# Minibinder design against a bacterial thioredoxin-like fold domain-containing protein

Target sequence: MIIKILGAGCDKCDKSYDNAVKAAADLGIEVEIEKVEDLITMMKYGIMTTPGIVVDEKVVMVGRVPKVEEFKSMIRA

Starting binder: NNNKLDEKRVRELFELLEIQYEMVEMLERKIRAGEDVEVLEEKASMLGRQQNVLEKLIKKVPKKKQKELRKFLARVKKKFERVKALLEEYKANQ

Co-folded model of the target and the binder:
Amino acid sequence: MIIKILGAGCDKCDKSYDNAVKAAADLGIEVEIEKVEDLITMMKYGIMTTPGIVVDEKVVMVGRVPKVEEFKSMIRA
Amino acid sequence: NNNKLDEKRVRELFELLEIQYEMVEMLERKIRAGEDVEVLEEKASMLGRQQNVLEKLIKKVPKKKQKELRKFLARVKKKFERVKALLEEYKANQ
Repeated sequence: MIIKILGAGCDKCDKSYDNAVKAAADLGIEVEIEKVEDLITMMKYGIMTTPGIVVDEKVVMVGRVPKVEEFKSMIRA
Repeated sequence: NNNKLDEKRVRELFELLEIQYEMVEMLERKIRAGEDVEVLEEKASMLGRQQNVLEKLIKKVPKKKQKELRKFLARVKKKFERVKALLEEYKANQ
């Protein structure tokens, strides 16, 4: 499983990354978590607002910071 | 080798321009649906930034292959200008 946090160096993007790391740690599940700042990659996913949350190539949330529990739901899905 | 790579880059740029045009149309629909102004402005800003990156990528393609890409980008930008004008009208009526 790969989780991509799409956004250009913003506090919301950093918080989203931290929440994803914590969610994976809490579940004891190994998840690859990447920050992506590339605008062309965002365009390929159709993302107009950040952070963009992509799980295994599917956009699951845009424009707000997911809570740790929301990331746990994404990982378990 | 270089010609195959250039043809692939040109096809990818046309695909990105198609996506960008569709995203501009989506912004138009979001404005008409009454989405929040701050969210709409963020979307418009992102689309503008993405178009600037596309323009830079088009300039890296050999000049003889740029004509149709630049025409498509001009169509995207023209549509985007109309949608930005719609956004300003929407903001004025809030």

All structures and binding effects described here were predicted by computation, not measured.

## Both binder helices at the target's methionines

Round 1 changed binder Ile19 to Val, Met26 to Gln, Glu42 to Arg and Leu47 to Ile. Predicted affinity was far lower, and the starting design remained the incumbent. Ile19 had rested on target Met43, Met26 and Leu47 on target Met48, and Glu42 on target Thr49. The variant could not be placed reliably, though thinner hydrophobic cover over the methionines may have contributed.

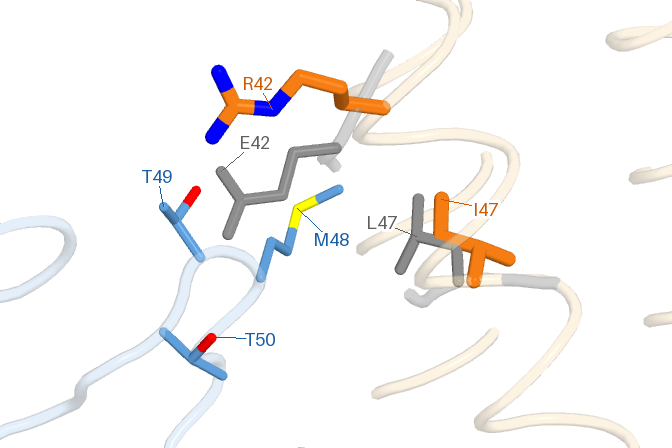
Glu42 to Arg and Leu47 to Ile near target Met48, Thr49 and Thr50, with old side chains gray, new ones orange and target residues blue. In every panel, a dashed line is a polar contact in that particular model; the text goes by what most predictions agree on, which may be fewer bonds.

Round 2, Leu16 to Tyr and Gln20 to Leu on helix 1, left predicted affinity about the same and was not kept. The binder shifted pose: Leu16 had touched target Ile40, Met43 and Lys44, whereas Tyr16 reached Leu39, Met43, Ile47 and Met48 and hydrogen-bonded to the Ile47 backbone. Leu20 met target Leu39.

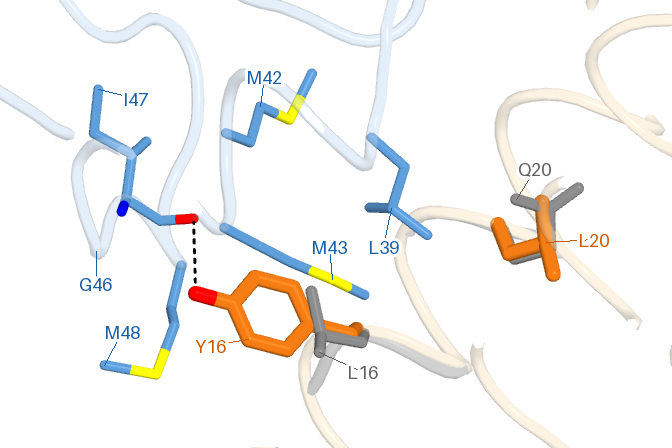
Leu16 to Tyr and Gln20 to Leu near target Leu39, Met43, Ile47 and Met48, with the old binder laid onto the new pose.

## Helix 2 along the target helix and loop

Round 3 changed Val53 to Ala, giving a better predicted binder and a new incumbent. Ala53 still touched target Leu39 and Ile40, while binder Met46 lost contact with Leu39. A smaller side chain may let the helices sit more comfortably, but the contacts do not explain the gain.

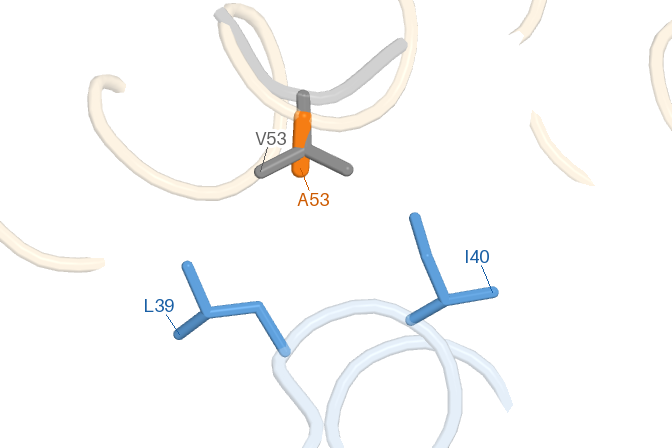
Val53 to Ala beside target Leu39 and Ile40.

Round 4, Glu42 to Thr and Leu47 to Trp, was predicted to destabilize the complex severely and was dropped. No dependable pose emerged. Threonine may be too short to retain Glu42's hydrogen bond to the target Thr50 backbone, or tryptophan too bulky for Leu47's place against target Met48.

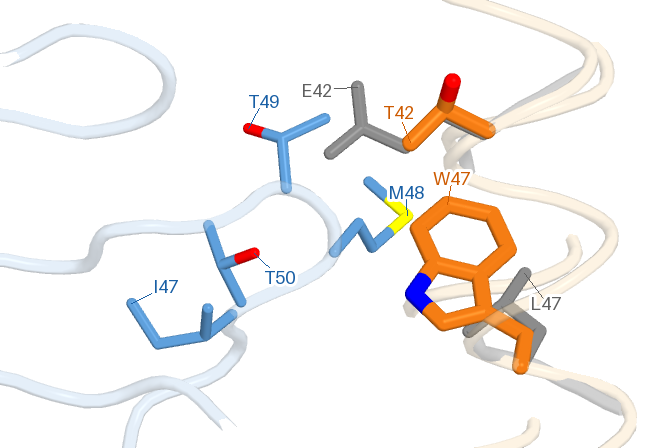
Leu47 to Trp and Glu42 to Thr, laid onto the earlier pose near target Ile47, Met48, Thr49 and Thr50.

Round 5 changed Lys43 to Glu and Gln50 to Arg. The variant was far less likely to bind, by the model, and was discarded with its placement uncertain. Lys43 had lain along target Met48 and Thr49, while Gln50 had touched target Met43 and hydrogen-bonded to the Ile47 backbone. Either new charge might suit these largely nonpolar surroundings poorly.

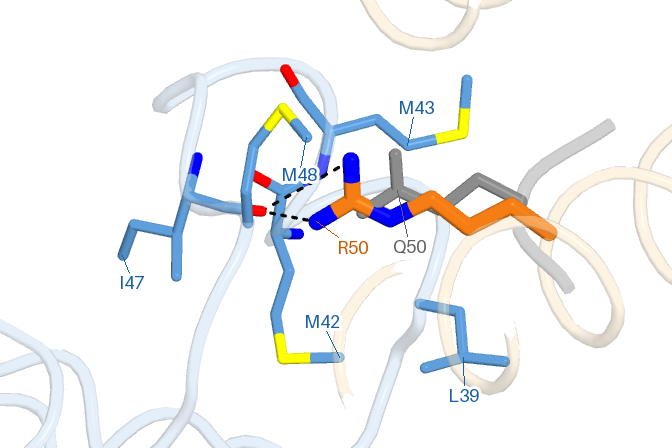
Gln50 to Arg near target Leu39, Met42, Met43, Ile47 and Met48.

Round 6, Lys43 to Asp and Leu54 to Arg, gave a far poorer predicted binder and was rejected. Its pose was unresolved. Aspartate lacks the long carbon chain that lysine laid against target Met48, and arginine brings charge where Leu54 had covered target Ile40 and Met43.

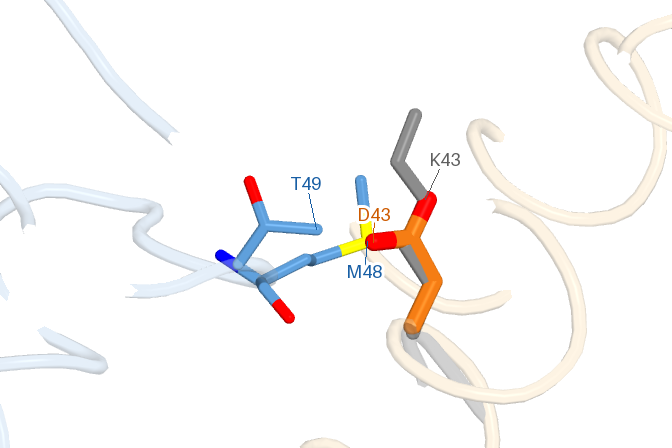
Lys43 to Asp, laid onto the earlier pose beside target Met48 and Thr49.

In round 7, Met46 to Gln alone made the modelled interface deteriorate sharply, so the incumbent stayed. Met46 had nestled against target Met42 and Met48, and the variant found no convincing pose. Glutamine is similar in length but polar, which suggests that this position needs a hydrophobic side chain.

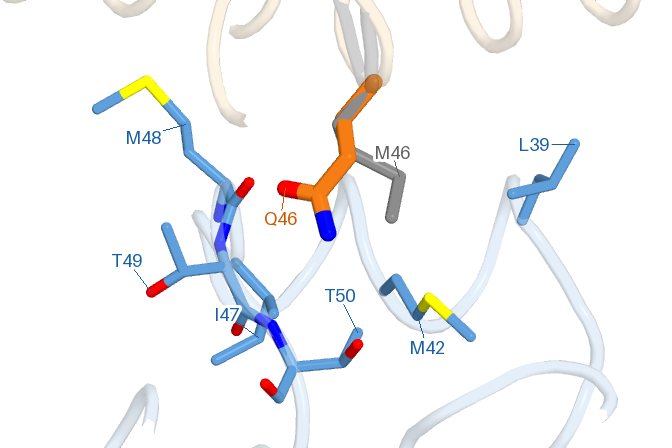
Met46 to Gln, laid onto the earlier pose near target Leu39, Met42, Met48 and Thr49.

Round 8 changed Leu27 to Phe and Gln50 to Tyr. Predicted affinity was higher, and both were carried forward. Tyr50 retained the hydrogen bond to the target Ile47 backbone and spread from Met43 onto Leu39, Met42 and Ile47. Phe27 only grazed target Met48, and binder Met23 lost contact with target Met43. The tyrosine, pairing a broad ring with a hydroxyl, seems the likelier contributor, though this round did not separate the changes.

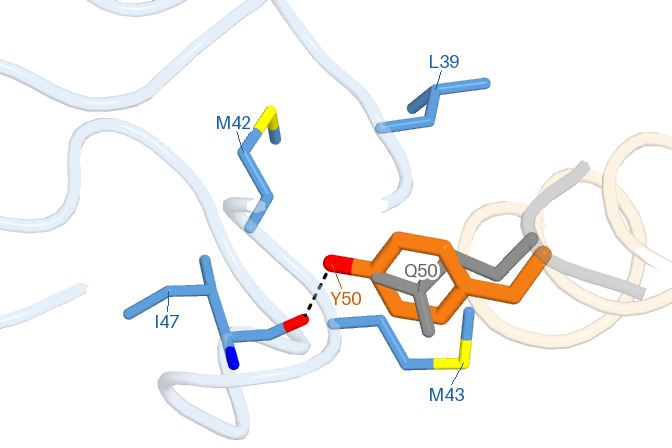
Gln50 to Tyr among target Leu39, Met42, Met43 and Ile47.

## The interface edges and helix 1

Round 9, Leu16 to Ile and Leu57 to Ala, gave a poorer predicted binder and was set aside. Ile16 traded target Ile40 for Met43, and Ala57 scarcely reached Ile40. Binder Met23 gained contact with target Ile47, but Ile19, Met46 and Tyr50 lost their packing against target Met43, Met42 and Ile47 respectively. That wider loosening may explain the decline.

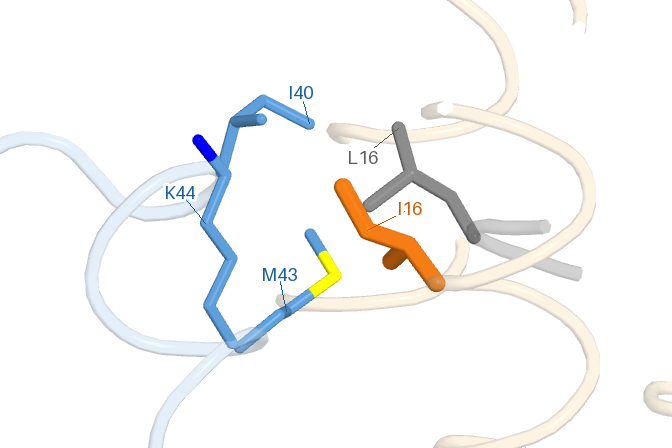
Leu16 to Ile beside target Ile40, Met43 and Lys44.

Round 10 changed Leu16 to Tyr and Gln20 to Thr. Predicted affinity was far lower, and neither was kept. The pose shifted, with Tyr16 making the same contacts as in round 2, while Thr20 only brushed target Leu39. Threonine may offer less support than leucine did, but the incumbent had also changed since then.

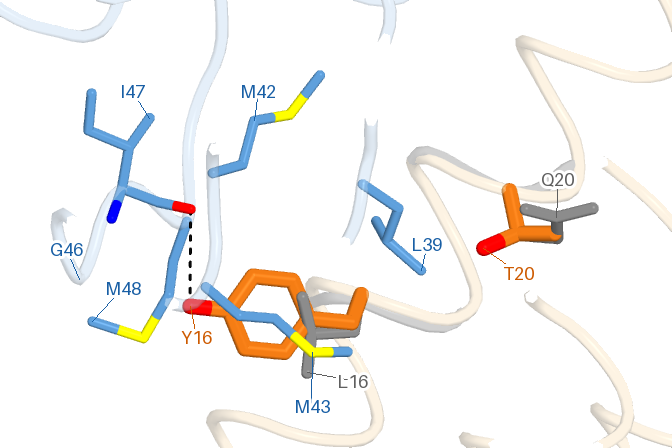
Leu16 to Tyr and Gln20 to Thr near target Leu39, Met43, Ile47 and Met48, with the old binder laid onto the new pose.

Round 11 changed Glu42 to Arg, and Lys43, Leu47 and Leu54 each to Met. The modelled interface deteriorated, and the incumbent held. Arg42 kept the hydrogen bond to the target Thr50 backbone and added one to Gly63, but sat near the like charge of target Lys12. Binder Met43 preserved the lysine's contacts, whereas Met47 and Met54 only skimmed target Met48 and Met43. Binder Leu16, Ile19 and Arg49 also lost contacts. Repulsion and looser packing probably outweighed the added bond.

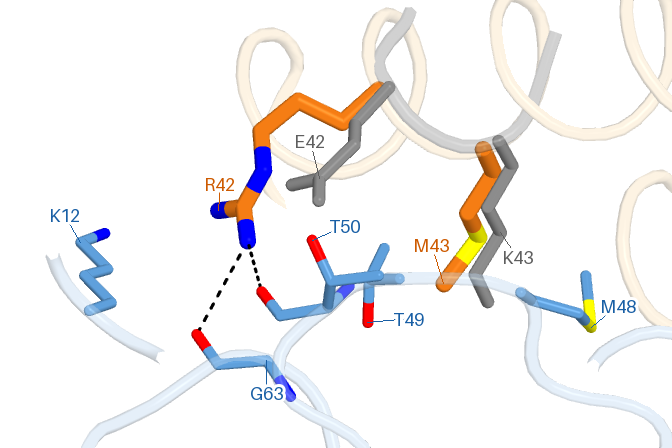
Glu42 to Arg and Lys43 to Met near target Lys12, Met48, Thr49, Thr50 and Gly63.

Round 12 combined Gln20 to Met, Phe27 to Tyr, Lys43 to Met and Tyr50 to Leu. It was predicted to destabilize the complex greatly and was dropped. Met20 gained contact with target Met43, and binder positions 27 and 43 kept their partners. Leu50 lost target Met42, Ile47 and the backbone hydrogen bond, making it the likeliest cause.

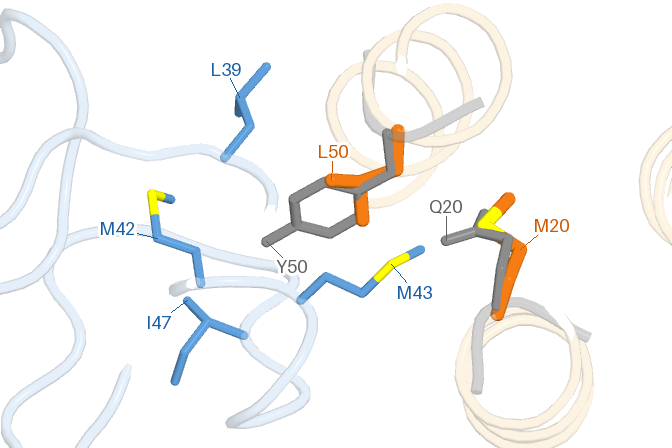
Tyr50 to Leu and Gln20 to Met near target Leu39, Met42, Met43 and Ile47.

Round 13 changed Gln20 to Ala, Met23 to Asp, Arg49 to Lys and Leu57 to Phe. The variant was much less likely to bind, by the model, and was rejected. Met23 had covered target Gly46 and Met48, but Asp23 hardly met Met48, plausibly leaving an unpaired charge beside a nonpolar patch. Lys49 drew back from target Leu39, and binder Ile19 lost target Met43. Ala20 stayed marginal, and Phe57 retained target Ile40.

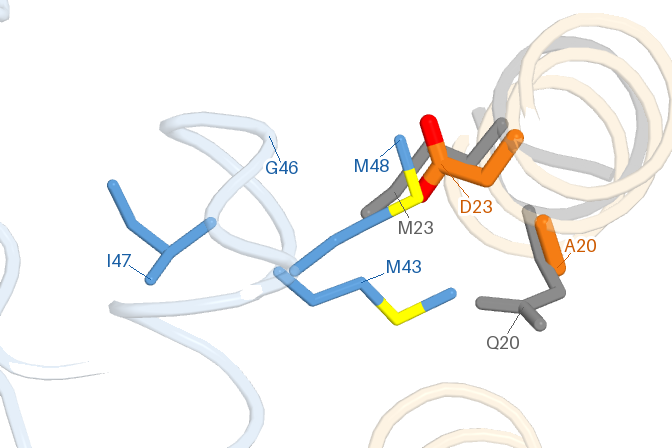
Met23 to Asp and Gln20 to Ala near target Met43, Gly46, Ile47 and Met48.

## Helix 3

Round 14, Lys64 to Gln, left predicted affinity essentially unchanged and was not adopted. Neither side chain made lasting contact with the target.

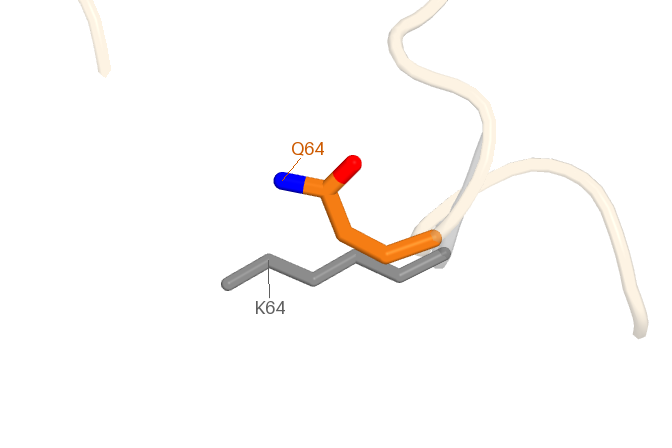
Lys64 to Gln, with no target residue close enough to draw.

## Around target Met43 and Leu39

Round 15 changed Leu16 to Tyr, Gln20 to Leu, Met23 to Leu and Leu57 to Glu. The modelled interface improved, and this became the incumbent. Tyr16 kept target Ile40 and Lys44 and added Met43, which Leu20 also pressed against. Leu23 retained target Gly46 but not Met48. Glu57 left target Ile40, while binder Leu54 picked it up. Fuller cover of target Met43 may explain the gain, but no single change can be credited.

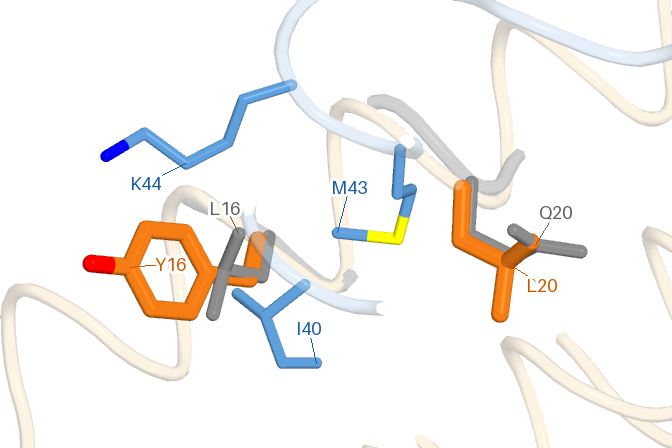
Leu16 to Tyr and Gln20 to Leu beside target Ile40, Met43 and Lys44.

Round 16 reverted Tyr50 to Gln. Predicted affinity was far lower, so tyrosine stayed. The binder moved to another pose, where Gln50 hydrogen-bonded to target Asp38 and touched Leu39 and Ile40, abandoning Met42, Met43 and Ile47. Glutamine had reached the target Ile47 backbone in the starting design, so the ring appears important for holding this later design in place.

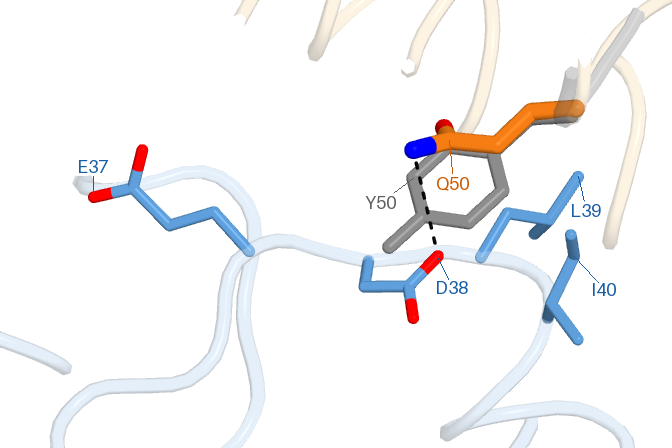
Tyr50 to Gln near target Glu37, Asp38, Leu39 and Ile40, with the old binder laid onto the new pose.

Round 17, Arg49 to His and Tyr50 to Arg, produced a far poorer predicted binder and was discarded. No trustworthy pose was found. Histidine may not reach target Leu39 as Arg49 did, and arginine at 50, as in round 5, would put a charge into a hydrophobic hollow.

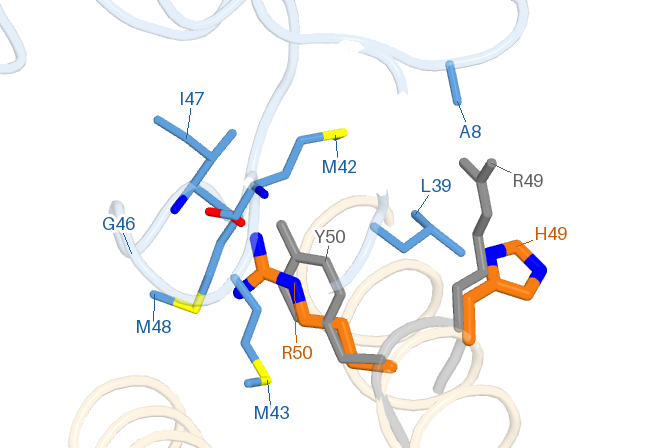
Tyr50 to Arg and Arg49 to His, laid onto the earlier pose near target Leu39, Met42, Met43 and Ile47.

## What the target wants

The best design came from round 15 and carried the changes of rounds 3, 8 and 15. It was a far better predicted binder than the start, with a confidently modelled interface.

Final binder: NNNKLDEKRVRELFEYLEILYELVEMFERKIRAGEDVEVLEEKASMLGRYQNALEKEIKKVPKKKQKELRKFLARVKKKFERVKALLEEYKANQ

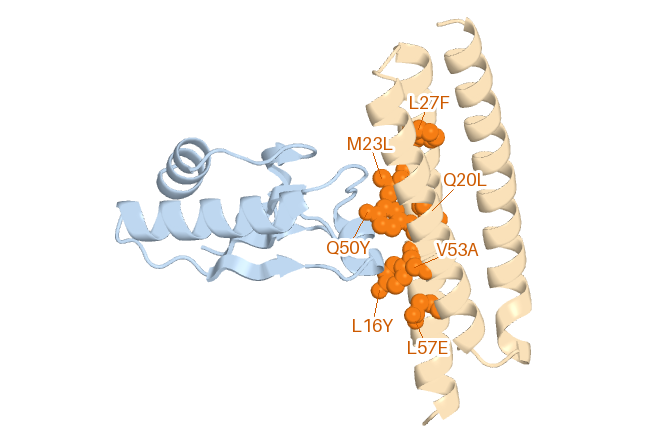
The whole final complex, with the target pale blue, the binder pale orange and side chains that differ from the start as orange spheres.

The predictions favor hydrophobic cover over the target's Leu39 to Lys44 helix and the Met48 loop. Single changes give the firmest evidence: binder position 50 prefers tyrosine, which fills the hollow and hydrogen-bonds to the target Ile47 backbone, position 46 prefers methionine to polar glutamine, and position 53 prefers alanine to valine.

Less certainly, the predictions favor binder Tyr16, Ile19, Leu20 and Leu54 around target Met43, with Leu23 over target Gly46. Binder Met26, Leu47 and the long chain of Lys43 cover target Met48, Arg49 lies against target Leu39, and Glu42 bonds to the target Thr50 backbone. Position 57 need not be hydrophobic.

They argue against glutamine, leucine or arginine in place of Tyr50. From combined changes only, they also discourage acids at binder positions 23 and 43, arginine at 54, tryptophan at 47, and a positive charge at 42 near target Lys12.